# Fitting a minibinder to the loops of methyltransferase G

The target, bacterial ribosomal RNA small subunit methyltransferase G, poses an awkward chemical problem. The site is mostly loops, where exposed backbone lies among charged side chains and small hydrophobic patches. A binder has to cover those patches while replacing the hydrogen bonds that polar groups otherwise make with water. All structures and outcomes here are computed predictions, not laboratory measurements.

Target sequence: MTDFSIRLERAAEQMGLRLDDKQRQDILLYLELIQKWNKTYNITAIKDAEQILIQHLFDSLAVIPSLVERYDPQLPLTVLDVGSGGGLPGVVIAICCPQWQVTCVDAVEKKTAFITMVAGRLGLKNLRSKHGRIEDYRSHEADLVISRAFASLRDFANWSGHTLKVGGLLAAMKGHYLADEVADLECNTDWQLSSWQKLQVVDLDAERCLLWISKKD

Starting 71-residue binder: EEYIDLYDPYGNPLYVLAEDAPTSPEDARAFALLYRAQYGMYQYFTPAEKAVLRRFERRRPEVFEEYWDAR

Predicted starting complex, target first:
Amino acid sequence: MTDFSIRLERAAEQMGLRLDDKQRQDILLYLELIQKWNKTYNITAIKDAEQILIQHLFDSLAVIPSLVERYDPQLPLTVLDVGSGGGLPGVVIAICCPQWQVTCVDAVEKKTAFITMVAGRLGLKNLRSKHGRIEDYRSHEADLVISRAFASLRDFANWSGHTLKVGGLLAAMKGHYLADEVADLECNTDWQLSSWQKLQVVDLDAERCLLWISKKD
Amino acid sequence: EEYIDLYDPYGNPLYVLAEDAPTSPEDARAFALLYRAQYGMYQYFTPAEKAVLRRFERRRPEVFEEYWDAR
Repeated sequence: MTDFSIRLERAAEQMGLRLDDKQRQDILLYLELIQKWNKTYNITAIKDAEQILIQHLFDSLAVIPSLVERYDPQLPLTVLDVGSGGGLPGVVIAICCPQWQVTCVDAVEKKTAFITMVAGRLGLKNLRSKHGRIEDYRSHEADLVISRAFASLRDFANWSGHTLKVGGLLAAMKGHYLADEVADLECNTDWQLSSWQKLQVVDLDAERCLLWISKKD
Repeated sequence: EEYIDLYDPYGNPLYVLAEDAPTSPEDARAFALLYRAQYGMYQYFTPAEKAVLRRFERRRPEVFEEYWDAR
């Protein structure tokens, strides 16, 4: 843990992220809170602090450059993280993009309770959690829905797409890009791949990618 | 502790300790379901998917407890 501040700073530099002191401290405190609460609530199956830093935090940070390229971080944005678990990537987005309003939706109450506690401890007024099933979410206000929780792209679109406002996008965090998944989405839903990109997750030698999904014209 | 990178048939990454590595395709499917259950997805599982988890719990109860999020 004593070297994690240096690792975070180096990782941010490699990703081209300019995190201020508070943002870095908030990410490190979030790591500590995950570890602390994981002892009681099983927030994540990953127990090792270094692996939480890499597999969860650097993994989530790796999407931030793609998000801020598409959306100006100084302008308001409404973001849903669906099936957020312990708040990944939603908490990291809220830390990095304080002008964006981030809601983490999860069907497991202990996960949303943890996120509410994190928002309080980090002083994040732009982060909320919602305990509930995504198909029951009644708002149609989101600009962006992001998730790493769904099995298929088709399921992601079918269960989450209704929460977007007109012109809003889905962003799917995946390991492998699979053309068969994209074909299934496009053939069987009103949604289509807009673009996709590989992500380089610092200190992780594994494939990661982000798929941008829009409603068909 | 060392994690191995596995991927489910939908391209999702799975986080499995090397010591817990799956020994069959059905075990690998169980890990994919356990991962999704951690994100509140259990309520969407079919009876066949729930049966995969019940069989995995019977075969590898200590590993199941480590990855299951309903305690």

The binder approaches with a pair of strands, its first and third helices, and neighbouring loops. Each variant is built on the running best and compared with it. Mutations always refer to the binder.

## P13L/E66Y

Binder Pro13, in the second strand, rests against target Arg208, while Glu66, in the third helix, has no steady partner. Replacing them with leucine and tyrosine leaves predicted binding about the same. Leu13 meets target Ala206 instead and Tyr66 reaches Lys47, but binder Tyr39 slips off target Ser84 and Gly85, so gains and losses may cancel.

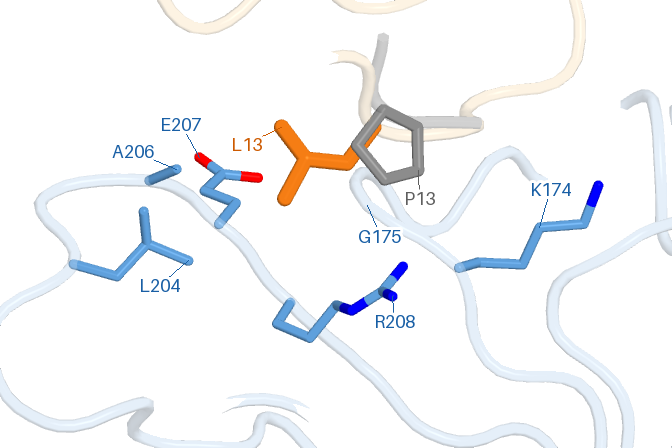
P13L near target Ala206 and Arg208, with the old side chain gray, the new one orange and target residues blue. Each close-up shows one of several predicted models, with close polar atoms joined by dashes; the text counts only contacts that most of the models share.

## Y3E/R71I

In the first strand, binder Tyr3 covers target Ile46 and Gln51 and hydrogen-bonds to the Lys47 backbone. Terminal Arg71 only grazes the target. This variant underperforms badly in silico. Glu3 turns to target Gln55, and Ile71 stays peripheral. The lost ring is the likelier cause, although the mutations are not separated.

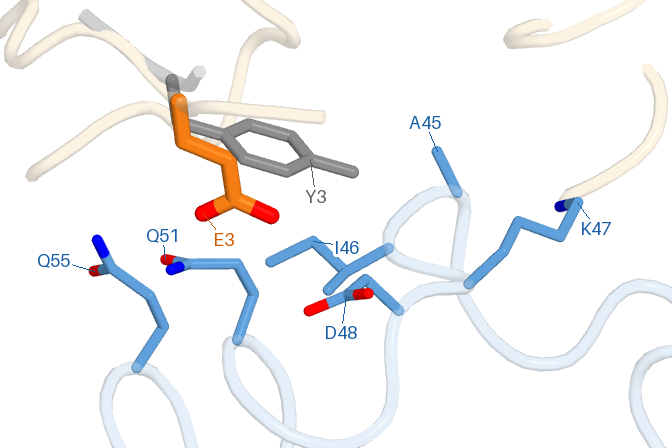
Y3E with target Ile46, Lys47, Gln51 and Gln55.

## P13L

Here leucine alone replaces the proline lying against target Arg208. The prediction hardly moves. Leu13 again finds target Ala206, apparently exchanging one modest contact for another.

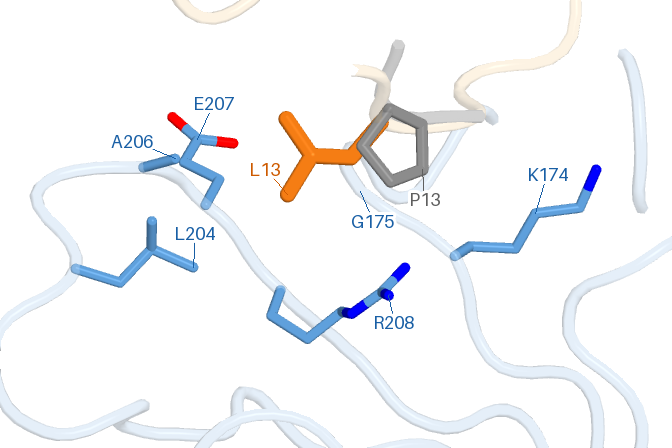
P13L among target Leu204, Ala206 and Arg208.

## Y10W

Binder Tyr10, in the loop between the strands, lies against target Ala151, Ser152 and Glu181, its backbone bonded to Lys174. Tryptophan makes no appreciable difference in silico. It keeps the same partners, suggesting that the larger ring fits but finds nothing more to cover.

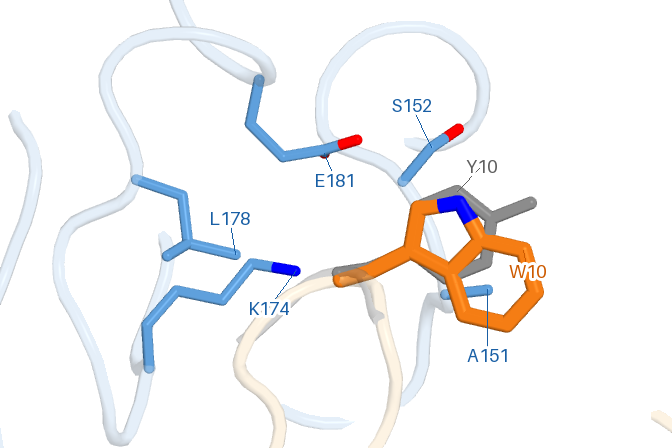
Y10W beside target Ala151, Ser152, Lys174 and Glu181.

## R36M/Q38V

Both positions sit in the binder's first helix, where Arg36 brushes target Ala149 through Ala151 and the Gln38 backbone bonds to Lys111. The result is a far poorer predicted binder. Met36 contacts target Ala151 and Val38 keeps the backbone bond, but binder Asn12 and Tyr39 lose packing. A β-branched valine could strain the helix, though either mutation may be responsible.

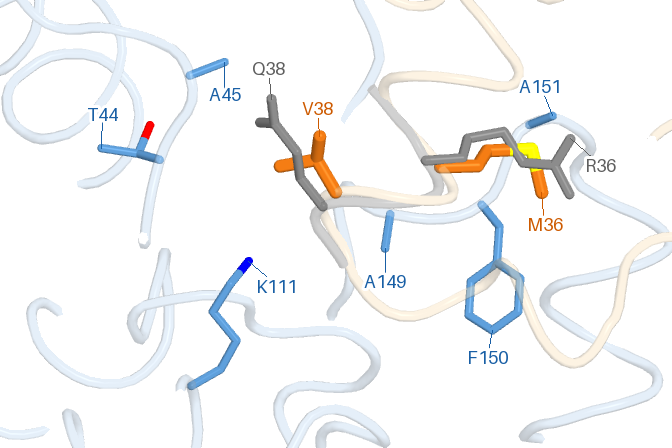
R36M/Q38V with target Thr44, Ala45, Lys111 and Ala149 through Ala151.

## N12Y

Binder Asn12, in the second strand, hydrogen-bonds to target Lys174 and the backbone of Phe150 and Ala151. With tyrosine, the design underperforms by a wide margin in silico and cannot be placed reliably on the target. A bulky ring probably cannot fit where the small amide makes those bonds.

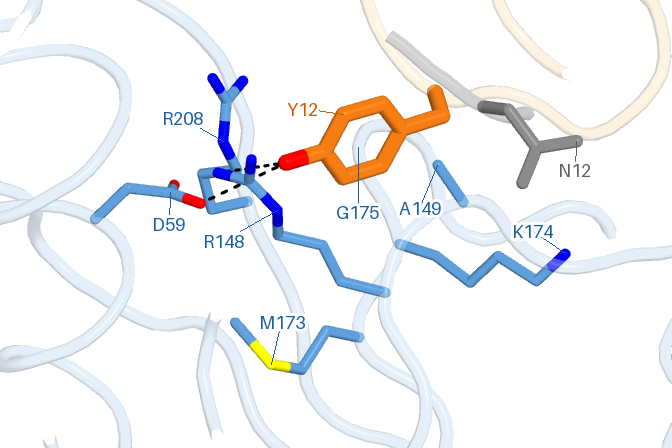
N12Y near target Arg148, Ala149 and Lys174.

## Y3D/P13L

Aspartate replaces the binder tyrosine covering target Ile46 and Gln51, and leucine replaces the proline against Arg208. This is a much poorer predicted binder, with no trustworthy binding geometry. Since P13L alone is neutral, Y3D is the likely cause: a short carboxylate covers isoleucine poorly and brings negative charge toward target Asp48.

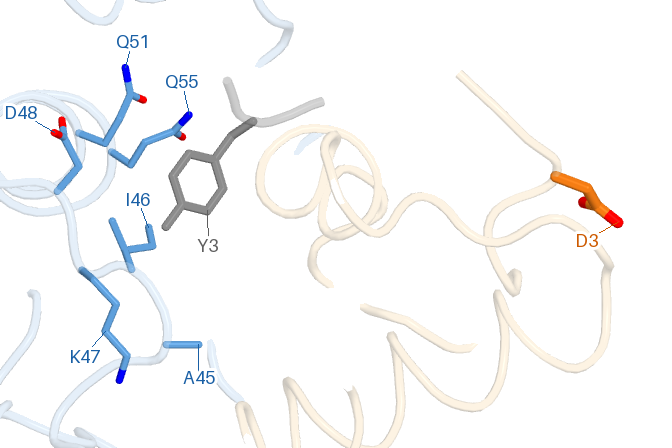
Y3D, laid onto the earlier design's pose, near target Ile46, Asp48 and Gln51.

## Y15R/R71K

Binder Tyr15, in the second strand, touches target Ile46 and Gln55, while Arg71 skims Asn42 and Lys110. Predicted binding stays roughly level. Arg15 retains only target Gln55, and the Lys71 backbone bonds to Lys110. The ring at 15 seems dispensable, unless the terminal bond compensates.

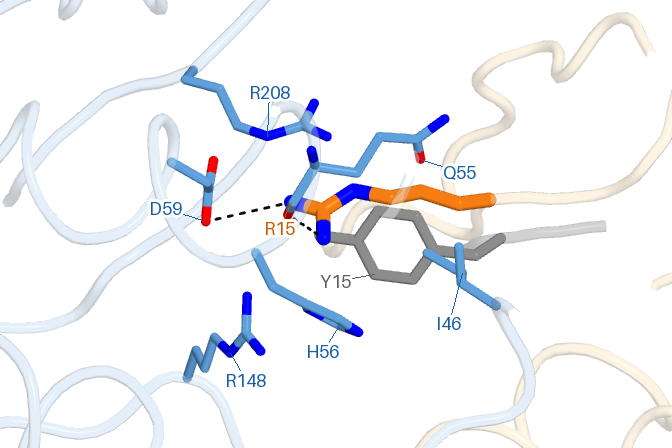
Y15R with target Ile46, Gln55 and Arg208.

## D5N/E66Y

Binder Asp5, in the first strand, sits against target Ala206, and Glu66 has no lasting contact. The pair outperforms the start in silico and becomes the running best. Asn5 keeps target Ala206, Tyr66 lies along Lys47, and binder Tyr15 gains a hydrogen bond to Arg208. Lysine's hydrocarbon stem suits an aromatic neighbour, but E66Y brings no gain alongside P13L, so the benefit may need Asn5 or both changes.

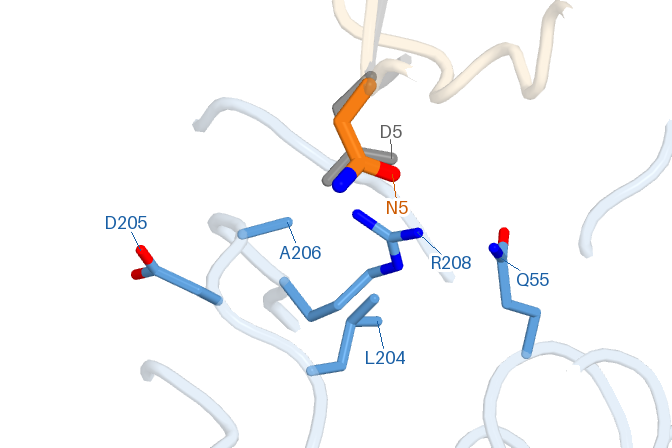
D5N near target Gln55, Ala206 and Arg208.

## Y3W/P13V

Binder Tyr3 covers target Ile46 and Gln51, and Pro13 now touches Gly175 as well as Arg208. The variant matches the running best in silico. Trp3 and Val13 keep those partners, consistent with position 3 needing a broad ring more than tyrosine in particular.

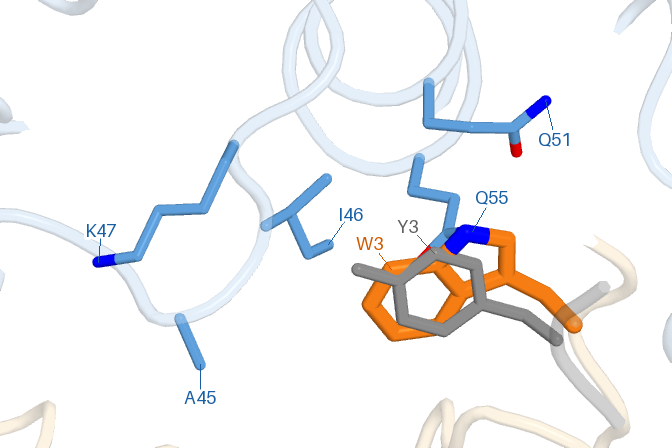
Y3W beside target Ile46, Lys47 and Gln51.

## G40A

Binder Gly40, just past the first helix, lightly touches target Asp106, Ala107 and Val108. Adding a methyl group gives a poorer predicted binder. Ala40 contacts target Ala107, but binder Gln38 loses Ala45 and Tyr15 loses Arg208. The turn probably needs glycine's small size or backbone freedom.

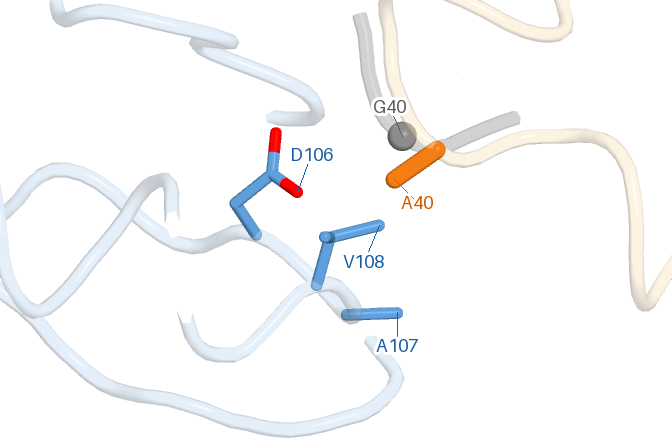
G40A next to target Asp106, Ala107 and Val108.

## Q38E

In the running best, binder Gln38 touches target Ala45 and bonds to its backbone, while its own backbone bonds to Lys111. Glutamate outperforms it in silico and is carried forward. Glu38 keeps both bonds and adds packing and a hydrogen bond with target Thr44, plausibly because a carboxylate is the stronger acceptor. The binder's tail also rearranges: Ala70 settles against target Thr44 and Ala45, while Asp69 gives up its salt bridge to Lys111 and Trp68 its bond to Asn42.

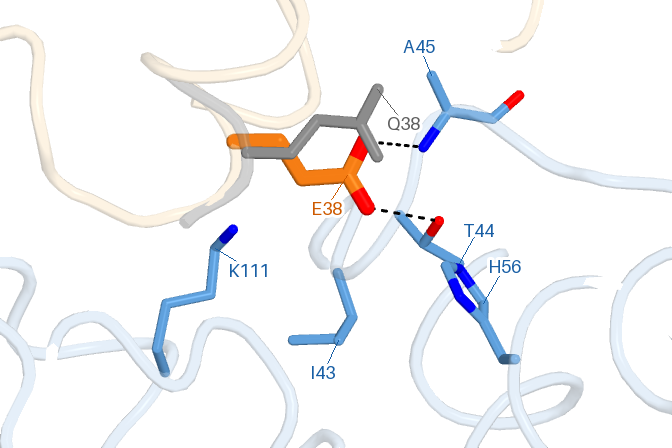
Q38E with target Thr44, Ala45 and Lys111.

## Y7A

Binder Tyr7, in the first strand, lies over target Gly175 and His176 and bonds to the Glu207 backbone. Cutting it back to alanine yields a far poorer predicted binder. Ala7 holds no steady contact, and binder Asn12 loses packing against target Lys174. The tyrosine likely anchors this part of the interface.

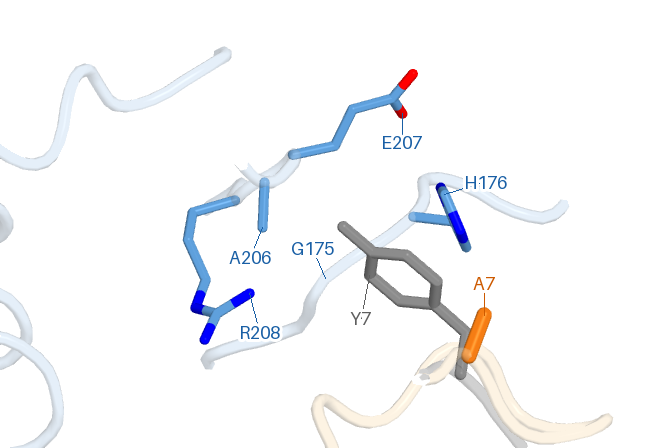
Y7A near target Gly175, His176 and Glu207.

## P13L/L14F

Binder Pro13 contacts target Gly175 and Arg208, whereas its neighbour Leu14 has no regular partner. The double mutant is a better predicted binder and takes over as the running best. Leu13 spans target Ala206 and Arg208, and binder Asn5, Asn12 and Tyr66 pick up Gln55, Ala151 and the Ala45 backbone, respectively. Phe14 makes no steady target contact and P13L is neutral in the starting design, so the gain may be indirect and cannot be assigned to either.

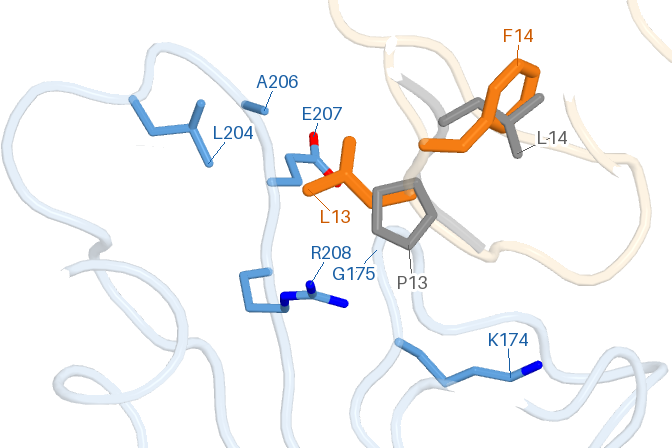
P13L/L14F near target Gly175, Ala206 and Arg208.

## N5Y/Y39E

Binder Asn5 bonds to target Gln55 and touches Ala206. Tyr39, in the first helix, lies along target Gly83 through Gly85 and Ala149 and bonds to Arg148. The variant underperforms in silico, even though Glu39 forms a salt bridge with Arg148 and Tyr5 extends to Leu204. Binder Tyr3 loses its hold on target Ile46 and Lys47. Crowding by Tyr5 or the cost of burying Glu39 could be at fault.

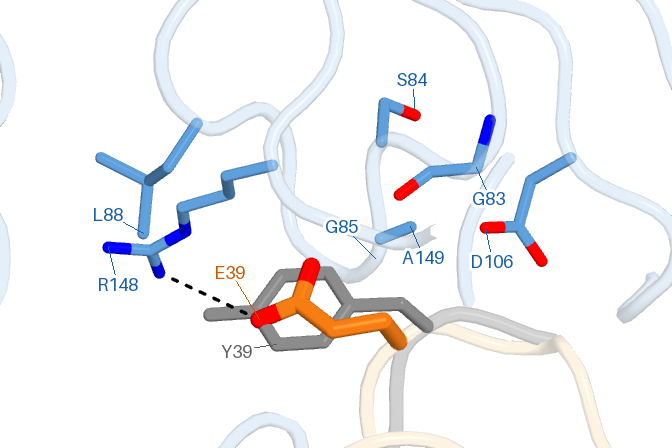
Y39E with target Gly83 through Gly85, Arg148 and Ala149.

## N12S/Y39M

Binder Asn12 bonds to target Phe150, Ala151 and Lys174, and Tyr39 stretches from the glycine-rich loop to Arg148. Serine and methionine leave predicted binding essentially unchanged. Ser12 preserves the bonds to target Phe150 and Lys174, and Met39 lies against Arg148 and Ala149. A small polar group at 12 and an uncharged, bulky one at 39 appear sufficient.

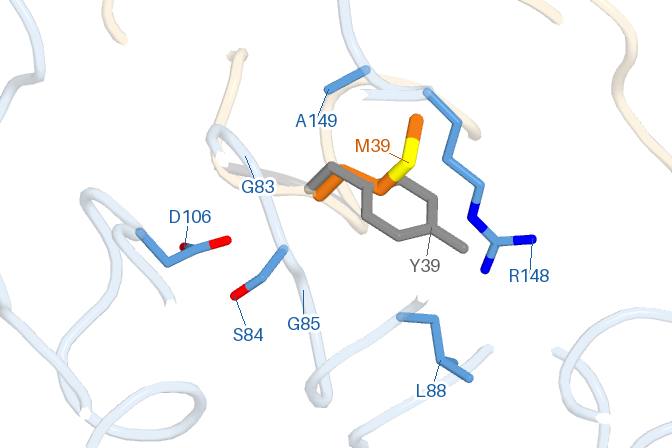
Y39M near target Gly83 through Gly85, Arg148 and Ala149.

## N5K/E38M

Binder Asn5 hydrogen-bonds to target Gln55, and Glu38 to Thr44 and the Ala45 backbone. This combination is a poorer predicted binder. Lys5 shifts to target Asp205, while Met38 touches Thr44 and Ala45 without bonding to them. Losing the carboxylate is a plausible cause, given Q38E, but Lys5 may contribute.

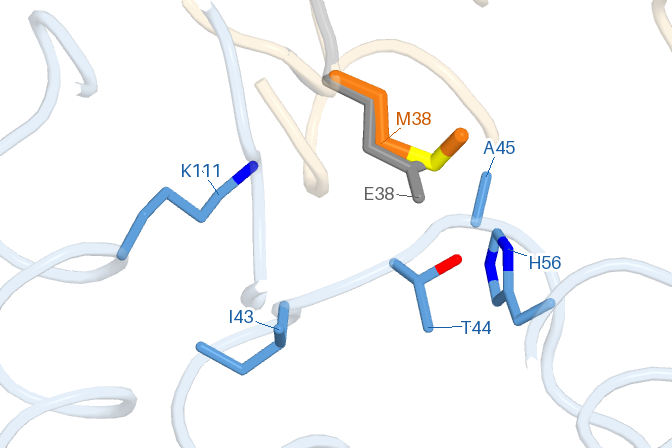
E38M beside target Thr44, Ala45 and Lys111.

## E1D/N5E

Binder Glu1 makes glancing contact with target Asp48 and Gln51, and Asn5 meets Gln55 and Ala206. The variant holds even with the running best in silico. Asp1 approaches the like charge of target Asp48, and Glu5 trades Gln55 for Leu204. Since an acid is tolerated at 5, charge removal alone is an unlikely explanation for the D5N/E66Y gain.

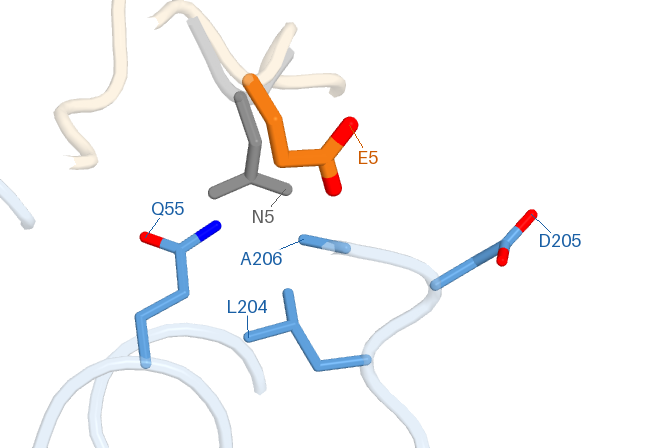
N5E among target Gln55, Leu204 and Ala206.

## What the target wants

The overall best design carries D5N/P13L/L14F/Q38E/E66Y. It is a far better predicted binder than the start, with a confidently modelled interface.

Final sequence: EEYINLYDPYGNLFYVLAEDAPTSPEDARAFALLYRAEYGMYQYFTPAEKAVLRRFERRRPEVFEYYWDAR

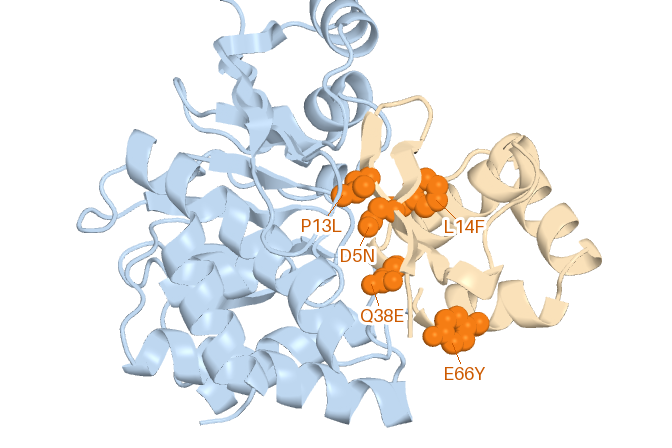
The final complex, with the target pale blue, the binder pale orange and side chains that differ from the start as orange spheres.

The predictions favor an aromatic ring at binder position 3, over target Ile46 and Gln51, and tyrosine at 7, over Gly175 and His176. Position 12 suits a small polar side chain that bonds to target Lys174 and the Phe150 backbone. Glutamate at 38, engaging target Thr44 and Ala45, is the only gain traced to a single mutation. Position 39 accepts tyrosine or, alongside Ser12, methionine against target Arg148 and Ala149, and 40 is best left as glycine.

Asn5, Leu13, Phe14 and Tyr66 are favored in the pairs tested, while positions 10 and 15 appear more forgiving. Binder Tyr44 contacts target Arg133, Glu135 and Trp159 in both the starting and final designs, but is untested.

The predictions argue against acids at 3, truncation at 7, a bulky ring at 12 and alanine at 40. On the weaker evidence of paired mutations, they also discourage nonpolar residues at 38 and glutamate at 39, even where these make an attractive new contact.